Antibody Fv variants against ribosomal protein eL31

The target is large ribosomal subunit protein eL31 (rpl31e) from Aeropyrum pernix.

Target sequence: MPSEGTWVYVVNLRRVYWGRRTRRAIRAVRMVREFVRRHTKADEVVIDNELNNYIWSRSREKPPARVKIIVSIREEEPEEGGERIRKAVVRLAGRKLRPGRYKG

Starting Fv, numbered sequentially along each chain rather than by an antibody scheme: VH: QVQLQQSGPRLVRPSQTLSLTCAISGDSVSSDSAAWSWIRQSPSRGLEWLGRTYYRSKWSNDYAVSVKSRITVNPDTSRNQFTLQLNSVTPEDTALYYCARLDYASFGDYFDYWGQGTLVTVSS VL: QSALTQPASVSGSPGQSITISCTGTSSDVVGWDYVTWYQQHPDKAPKVLLYAVSNKPSGVSSRFSGSKSGNTASLTISGLQAEDQADYHCSSYTYSMTWVFGGGTKLTVL

Computed backbone of the complex, before any changes:
Amino acid sequence: MPSEGTWVYVVNLRRVYWGRRTRRAIRAVRMVREFVRRHTKADEVVIDNELNNYIWSRSREKPPARVKIIVSIREEEPEEGGERIRKAVVRLAGRKLRPGRYKG
Amino acid sequence: QVQLQQSGPRLVRPSQTLSLTCAISGDSVSSDSAAWSWIRQSPSRGLEWLGRTYYRSKWSNDYAVSVKSRITVNPDTSRNQFTLQLNSVTPEDTALYYCARLDYASFGDYFDYWGQGTLVTVSS
Amino acid sequence: QSALTQPASVSGSPGQSITISCTGTSSDVVGWDYVTWYQQHPDKAPKVLLYAVSNKPSGVSSRFSGSKSGNTASLTISGLQAEDQADYHCSSYTYSMTWVFGGGTKLTVL
Repeated sequence: MPSEGTWVYVVNLRRVYWGRRTRRAIRAVRMVREFVRRHTKADEVVIDNELNNYIWSRSREKPPARVKIIVSIREEEPEEGGERIRKAVVRLAGRKLRPGRYKG
Repeated sequence: QVQLQQSGPRLVRPSQTLSLTCAISGDSVSSDSAAWSWIRQSPSRGLEWLGRTYYRSKWSNDYAVSVKSRITVNPDTSRNQFTLQLNSVTPEDTALYYCARLDYASFGDYFDYWGQGTLVTVSS
Repeated sequence: QSALTQPASVSGSPGQSITISCTGTSSDVVGWDYVTWYQQHPDKAPKVLLYAVSNKPSGVSSRFSGSKSGNTASLTISGLQAEDQADYHCSSYTYSMTWVFGGGTKLTVL
């Protein structure tokens, strides 16, 4: 896994529909966060407002079944010293972006 | 071809509300691959992003911290436009105001189309 | 005080190459994959030259190129021409879900 970069993924959120209706959007956001942590080894994951609003857009009970995301990873040294941390920002991807490593 | 046409008053008194309108042609304000922003420019502050409105199954807004308490950006789907309202203005709000489109259709988080700009003076 | 620092001015002669830097001075800036460069002529709106560091929109001259190293992005203009005299702005996205701009660089063609 490269230390920094930008990737496009598609996340399957269908499992949130197996649980309680009132918690589906909360669990959808959580699934996205865990997906990113697992696939990128990020220590911190920031969900962009646009993506969060998209997941909640119809109701907490009707999140999208799939979501395409852009994940940008930056490694930082903490102010107090210690291990470098991997920080991810997760944004809603446009429909035309294909999954994979995005080279600018 | 996308075009953004701005309108609104160029002189506003302190404590009043600055209101500007941006009319869109060649795209829809409700496009789910775009966001619609206001950006201003002044000699002392340079270019400064103020906020955006966008539609992703519902309407949402994001605003810069510096103006968050005073700003509203609203879409108008029937007229295919969006507006800026900035309350309680002071002379520090004197600037050249632009509307701009943020395009998500590719990777980009860049403003690909800009309005012509409106120089707004806040003075008594 | 901008989170992105640019030189206030640069100059060059026709035919030369010049480089304008954009350095992140804040940890709030999200990754250097979001750096965008704008050209602005007097009395005109900014126009995008490069996005995502080095990508060019259709119609942008091959004389403009971009790169990054560490926390610094660079715009290079080769074969400098009189019409390149303009202001140049870099921008990036932040962890606060906002866009920031550098202070701008005035390019003078001598």

Every structure and binding outcome here is computed, and none is measured.

Design 1. With light-chain V30G/M97Q in place, predicted binding is stronger than for the starting design. In CDR-L1, Val30 rests against target Val89, whereas Gly30 only grazes target Arg74 and Glu76. In CDR-L3, Met97 lies against target Asp48, and Gln97 instead hydrogen-bonds to that carboxylate and contacts target Asn49. An amide plausibly suits this polar patch better than a thioether, but the mutations arrive together, so neither takes the credit alone. Both carry forward in the current lead.

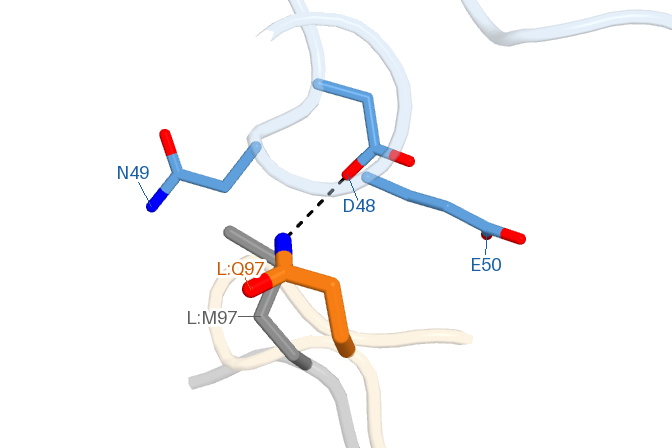
Light-chain M97Q beside target Asp48, Asn49 and Glu50, with the old side chain in gray overlaid on the new pose, the new one in orange and target residues in blue. These views use one predicted model apiece and draw its polar contacts as dashes; some don't hold up in repeat predictions, and the text doesn't count them.

Design 2. With light-chain G31K/Q97M in place, the binder is predicted to underperform the current lead by a wide margin. In the lead, the Gly31 backbone hydrogen-bonds to target Arg74, and Gln97 to target Asp48. The variant cannot be placed reliably on the target, so its contacts are unknown. Lysine may be repelled by the arginine, and methionine cannot replace the amide's hydrogen bond, but these effects are not separated. Neither mutation is kept.

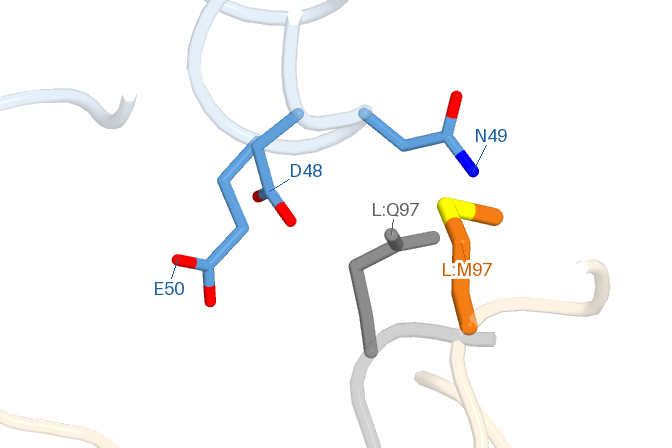
Light-chain Q97M with target Asp48, Asn49 and Glu50.

Design 3. Heavy-chain F107G greatly weakens predicted binding. Phe107 in CDR-H3 nestles against target Thr6, Ile70, Leu97 and Tyr102, a largely nonpolar group well suited to an aromatic ring. With glycine, no dependable model of the complex emerges. Losing the ring probably leaves that surface uncovered, and glycine may also loosen the loop. Phe107 stays.

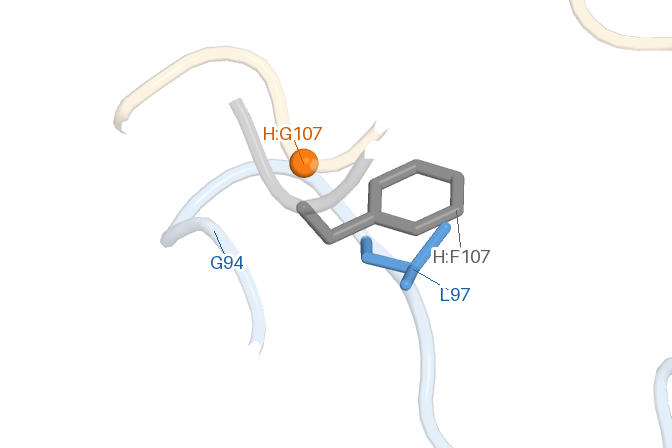
Heavy-chain F107G near target Gly94 and Leu97, with the old binder overlaid on the new pose.

Design 4. The call for light-chain G31D is that predicted binding is flat. The backbone hydrogen bond from Gly31 to target Arg74 gives way to salt bridges with target Arg74 and Lys87, plus contact with target Val89. However, Asp31 also sits close to the negative charge of target Glu76. That repulsion and the cost of desolvating a carboxylate may cancel the gains. The current lead keeps Gly31.

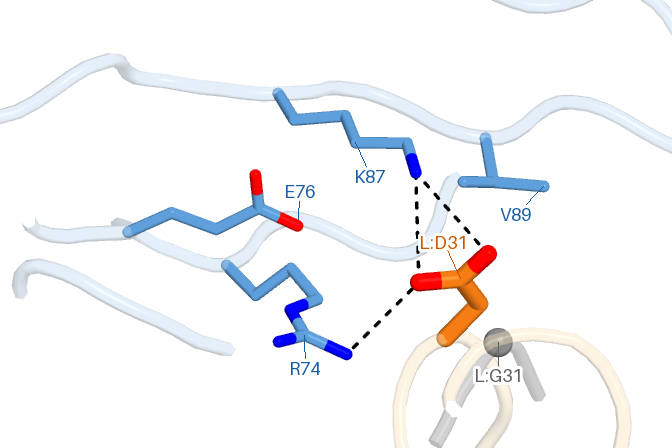
Light-chain G31D among target Arg74, Glu76, Lys87 and Val89, with the old binder overlaid on the new pose.

Design 5. With light-chain Y93F in place, modelled binding is far weaker than for the current lead. Tyr93 in CDR-L3 hydrogen-bonds to target Asp48 and lies against both that residue and target Arg91. Phenylalanine keeps the ring, yet the variant has no trustworthy binding orientation. Since only the hydroxyl is removed, its bond to the carboxylate is likely an important anchor. The mutation is dropped.

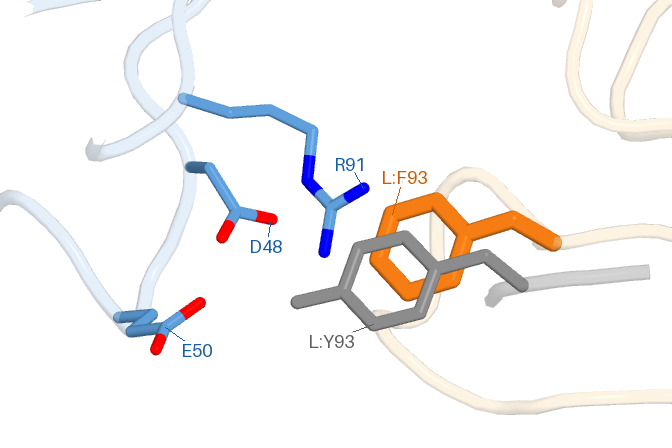
Light-chain Y93F with target Asp48, Glu50 and Arg91.

Design 6. With heavy-chain D109W in place, the binder is predicted to outperform the current lead. Asp109 in CDR-H3 forms a salt bridge with target Arg91, while Trp109 lies against the same arginine. Nearby, heavy-chain Phe107 gains a backbone hydrogen bond to target Arg91 but loses touch with target Thr6, and heavy-chain Arg56 and Tyr104 gain contacts with target Glu50. A broad indole can cover an arginine and offer cation-pi attraction, which may be worth more here than the charge pair. This design becomes the current lead.

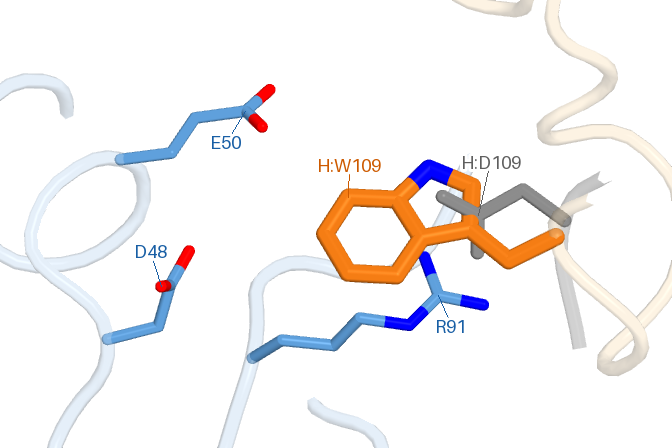
Heavy-chain D109W with target Asp48, Glu50 and Arg91.

Design 7. Light-chain G30H sharply weakens computed binding. Gly30 makes only glancing contact with target Arg74 and Glu76, and the histidine variant yields no reliable complex. Such light contacts do not explain so large a loss. The imidazole may crowd this edge of the site or alter the shape of CDR-L1. Gly30 stays.

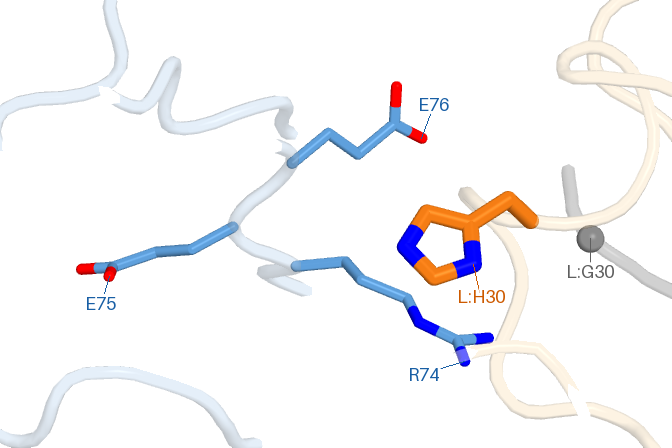
Light-chain G30H near target Arg74, Glu75 and Glu76.

Design 8. For heavy-chain A105W, the call is that predicted binding is down. Ala105 in CDR-H3 just brushes target Leu97, while Trp105 reaches target Lys96. The light chain gains contacts with target Lys103 and Gly104, but light-chain Asp33 loses its salt bridge to target Arg74. One reading is that accommodating the bulky indole costs more across the interface than the lysine contact returns. The current lead is unchanged.

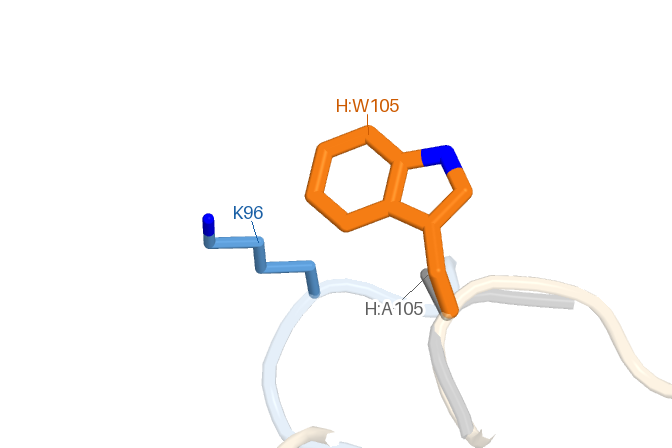
Heavy-chain A105W beside target Lys96.

Design 9. With heavy-chain A105Y in place, binding is expected to be stronger than for the current lead. Tyr105 exchanges alanine's faint contact with target Leu97 for packing against target Lys96, as tryptophan does, but no other contacts are gained or lost. An aromatic face suits lysine's long, positively charged side chain, and the smaller ring seems to supply one without disturbing the rest of the interface. Tyr105 joins the current lead.

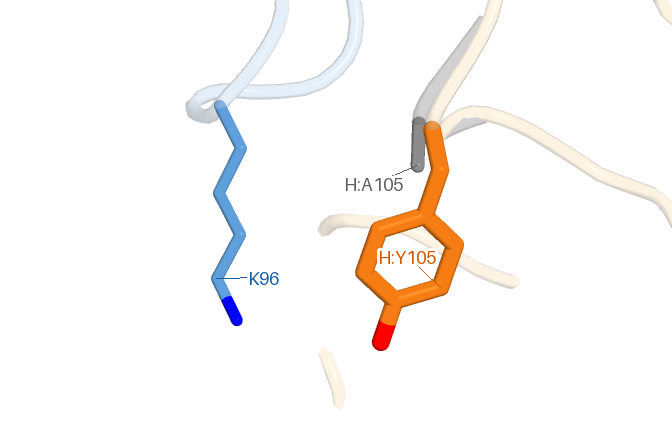
Heavy-chain A105Y beside target Lys96.

Design 10. With light-chain A52W in place, the binder falls far short of the current lead in predicted binding. Ala52 in CDR-L2 has no consistent contact with the target, and the tryptophan variant's placement is too uncertain to read. No direct interaction is sacrificed, so a lack of room for the indole is a possible cause, though the contacts cannot confirm it. The mutation is dropped.

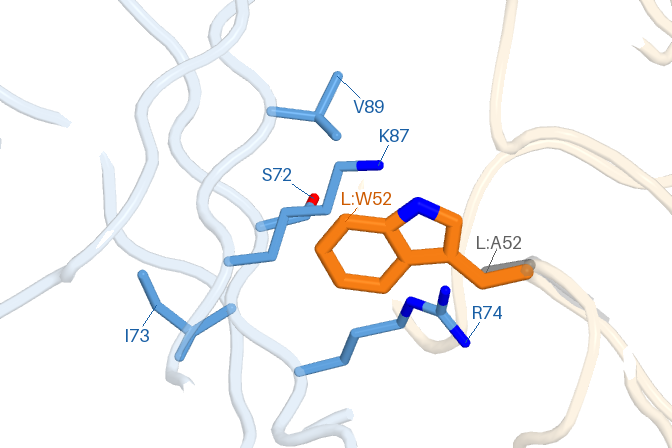
Light-chain A52W with target Ser72, Ile73, Arg74, Lys87 and Val89, with the old binder overlaid on the new pose.

Design 11. Heavy-chain S33R greatly weakens modelled binding. Ser33 in CDR-H1 skims the target loop of Gly94, Arg95 and Lys96. Arg33 finds no lasting partner, and the binder shifts on the target. Heavy-chain Asp32 loses its packing against target Arg95, and heavy-chain Arg52 switches its salt bridge from target Glu50 to Asp48. A long cation beside an already positive loop plausibly drives the displacement. Ser33 stays.

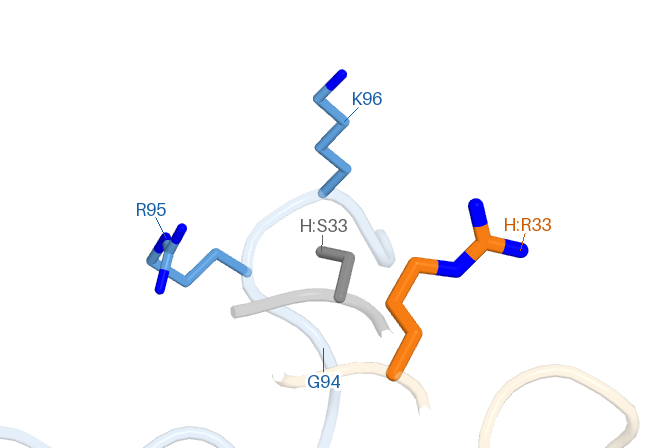
Heavy-chain S33R with target Gly94, Arg95 and Lys96.

Design 12. The call for light-chain A52V is that predicted binding is far down. Unlike alanine, Val52 reaches the target, though only just, at Gly104. Heavy-chain Tyr54 and Ser60 gain hydrogen bonds to target Asn53, while packing is lost between heavy-chain Tyr104 and target Gly94, and between light-chain Trp32 and target Asp48. These exchanges do not clearly account for the size of the drop. Taken with A52W, the result suggests that this position needs a small side chain, and Ala52 is retained.

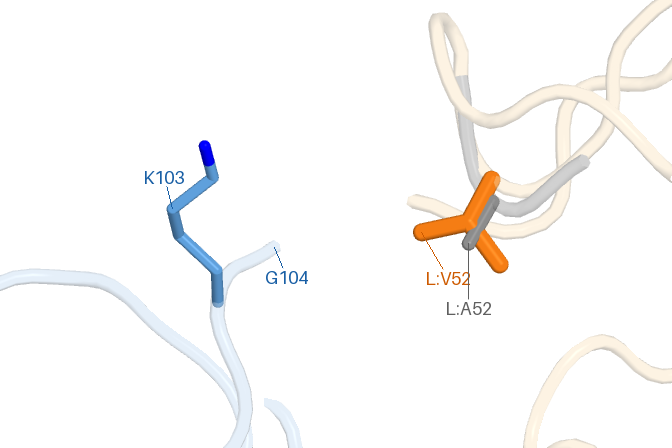
Light-chain A52V near target Lys103 and Gly104.

Design 13. With heavy-chain W109D in place, computed binding is much weaker than for the current lead. The reversion removes the indole from target Arg91, and the resulting complex is too uncertain to show whether the salt bridge returns. The direction agrees with design 6 and supports a preference for aromatic packing here. Earlier designs with Asp109 do have a defined interface, so the severity may depend on having heavy-chain Tyr105 in the same loop. Trp109 stays.

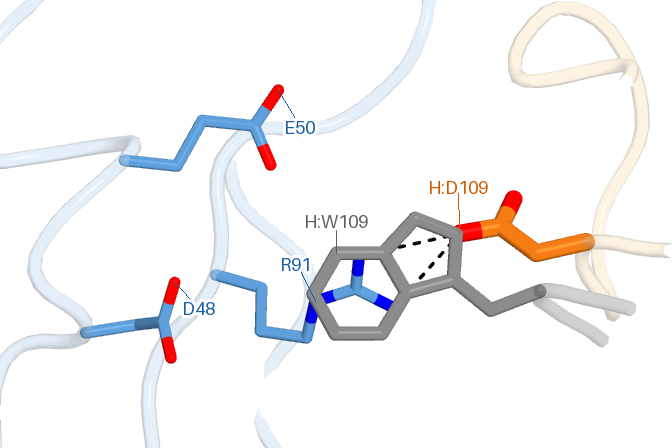
Heavy-chain W109D with target Asp48, Glu50 and Arg91.

Design 14. With heavy-chain S57H/light-chain Y34W in place, the binder is predicted to underperform the current lead by a large margin. In CDR-H2, heavy-chain Ser57 hydrogen-bonds to target Ser57, whereas His57 hydrogen-bonds to and leans on target Tyr54. In CDR-L1, Trp34 keeps tyrosine's packing against target Arg91 and adds target Ile70, but gives up the hydrogen bond to the arginine. Heavy-chain Arg52 also loses its salt bridge to target Glu50. The lost polar contacts may outweigh the added packing, although neither mutation can be blamed alone. Both are dropped.

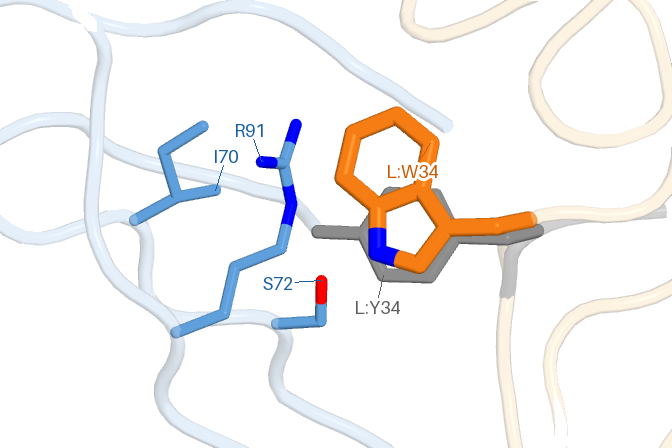
Light-chain Y34W with target Ile70, Ser72 and Arg91.

The best of the series is design 9, which carries light-chain V30G/M97Q and heavy-chain A105Y/D109W. Its predicted binding is far stronger than that of the starting design, and its interface is modelled with confidence.

Final sequence: VH: QVQLQQSGPRLVRPSQTLSLTCAISGDSVSSDSAAWSWIRQSPSRGLEWLGRTYYRSKWSNDYAVSVKSRITVNPDTSRNQFTLQLNSVTPEDTALYYCARLDYYSFGWYFDYWGQGTLVTVSS VL: QSALTQPASVSGSPGQSITISCTGTSSDVGGWDYVTWYQQHPDKAPKVLLYAVSNKPSGVSSRFSGSKSGNTASLTISGLQAEDQADYHCSSYTYSQTWVFGGGTKLTVL

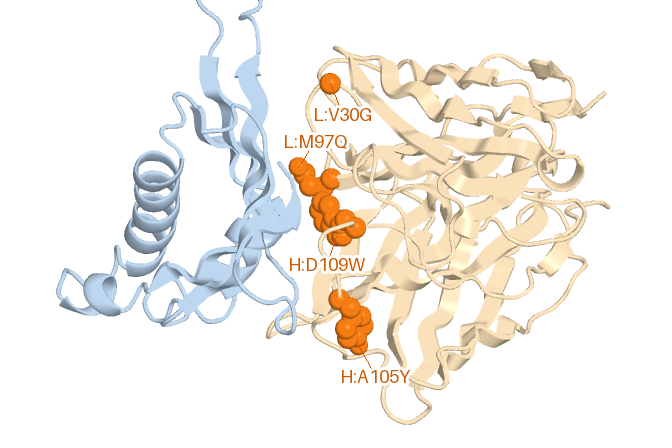
The whole final complex, with the target in pale blue, the binder in pale orange and side chains that differ from the start as orange spheres.

Against this target, the predictions favor an aromatic CDR-H3: heavy-chain Trp109 on target Arg91, heavy-chain Tyr105 on target Lys96, and heavy-chain Phe107 on target Tyr102. The acidic patch is best served by hydrogen-bond donors and cations, with the light-chain Tyr93 hydroxyl at target Asp48, and heavy-chain Arg52, Arg56 and Tyr104 at target Glu50, although those three are never varied. Light-chain Gly30 and Gln97 are favored as a pair, as is retaining light-chain Tyr34 with heavy-chain Ser57.

The predictions also favor small side chains at light-chain positions 30 and 52 and heavy-chain position 33, while light-chain position 31 accepts glycine or aspartate. They argue against tryptophan at heavy-chain position 105, against arginine facing target Arg95 and Lys96, and, less certainly, against lysine at light-chain position 31 beside target Arg74. Extra salt bridges alone do not ensure stronger predicted binding, and the clearest gains come from fitting a suitably sized aromatic ring against a basic target side chain.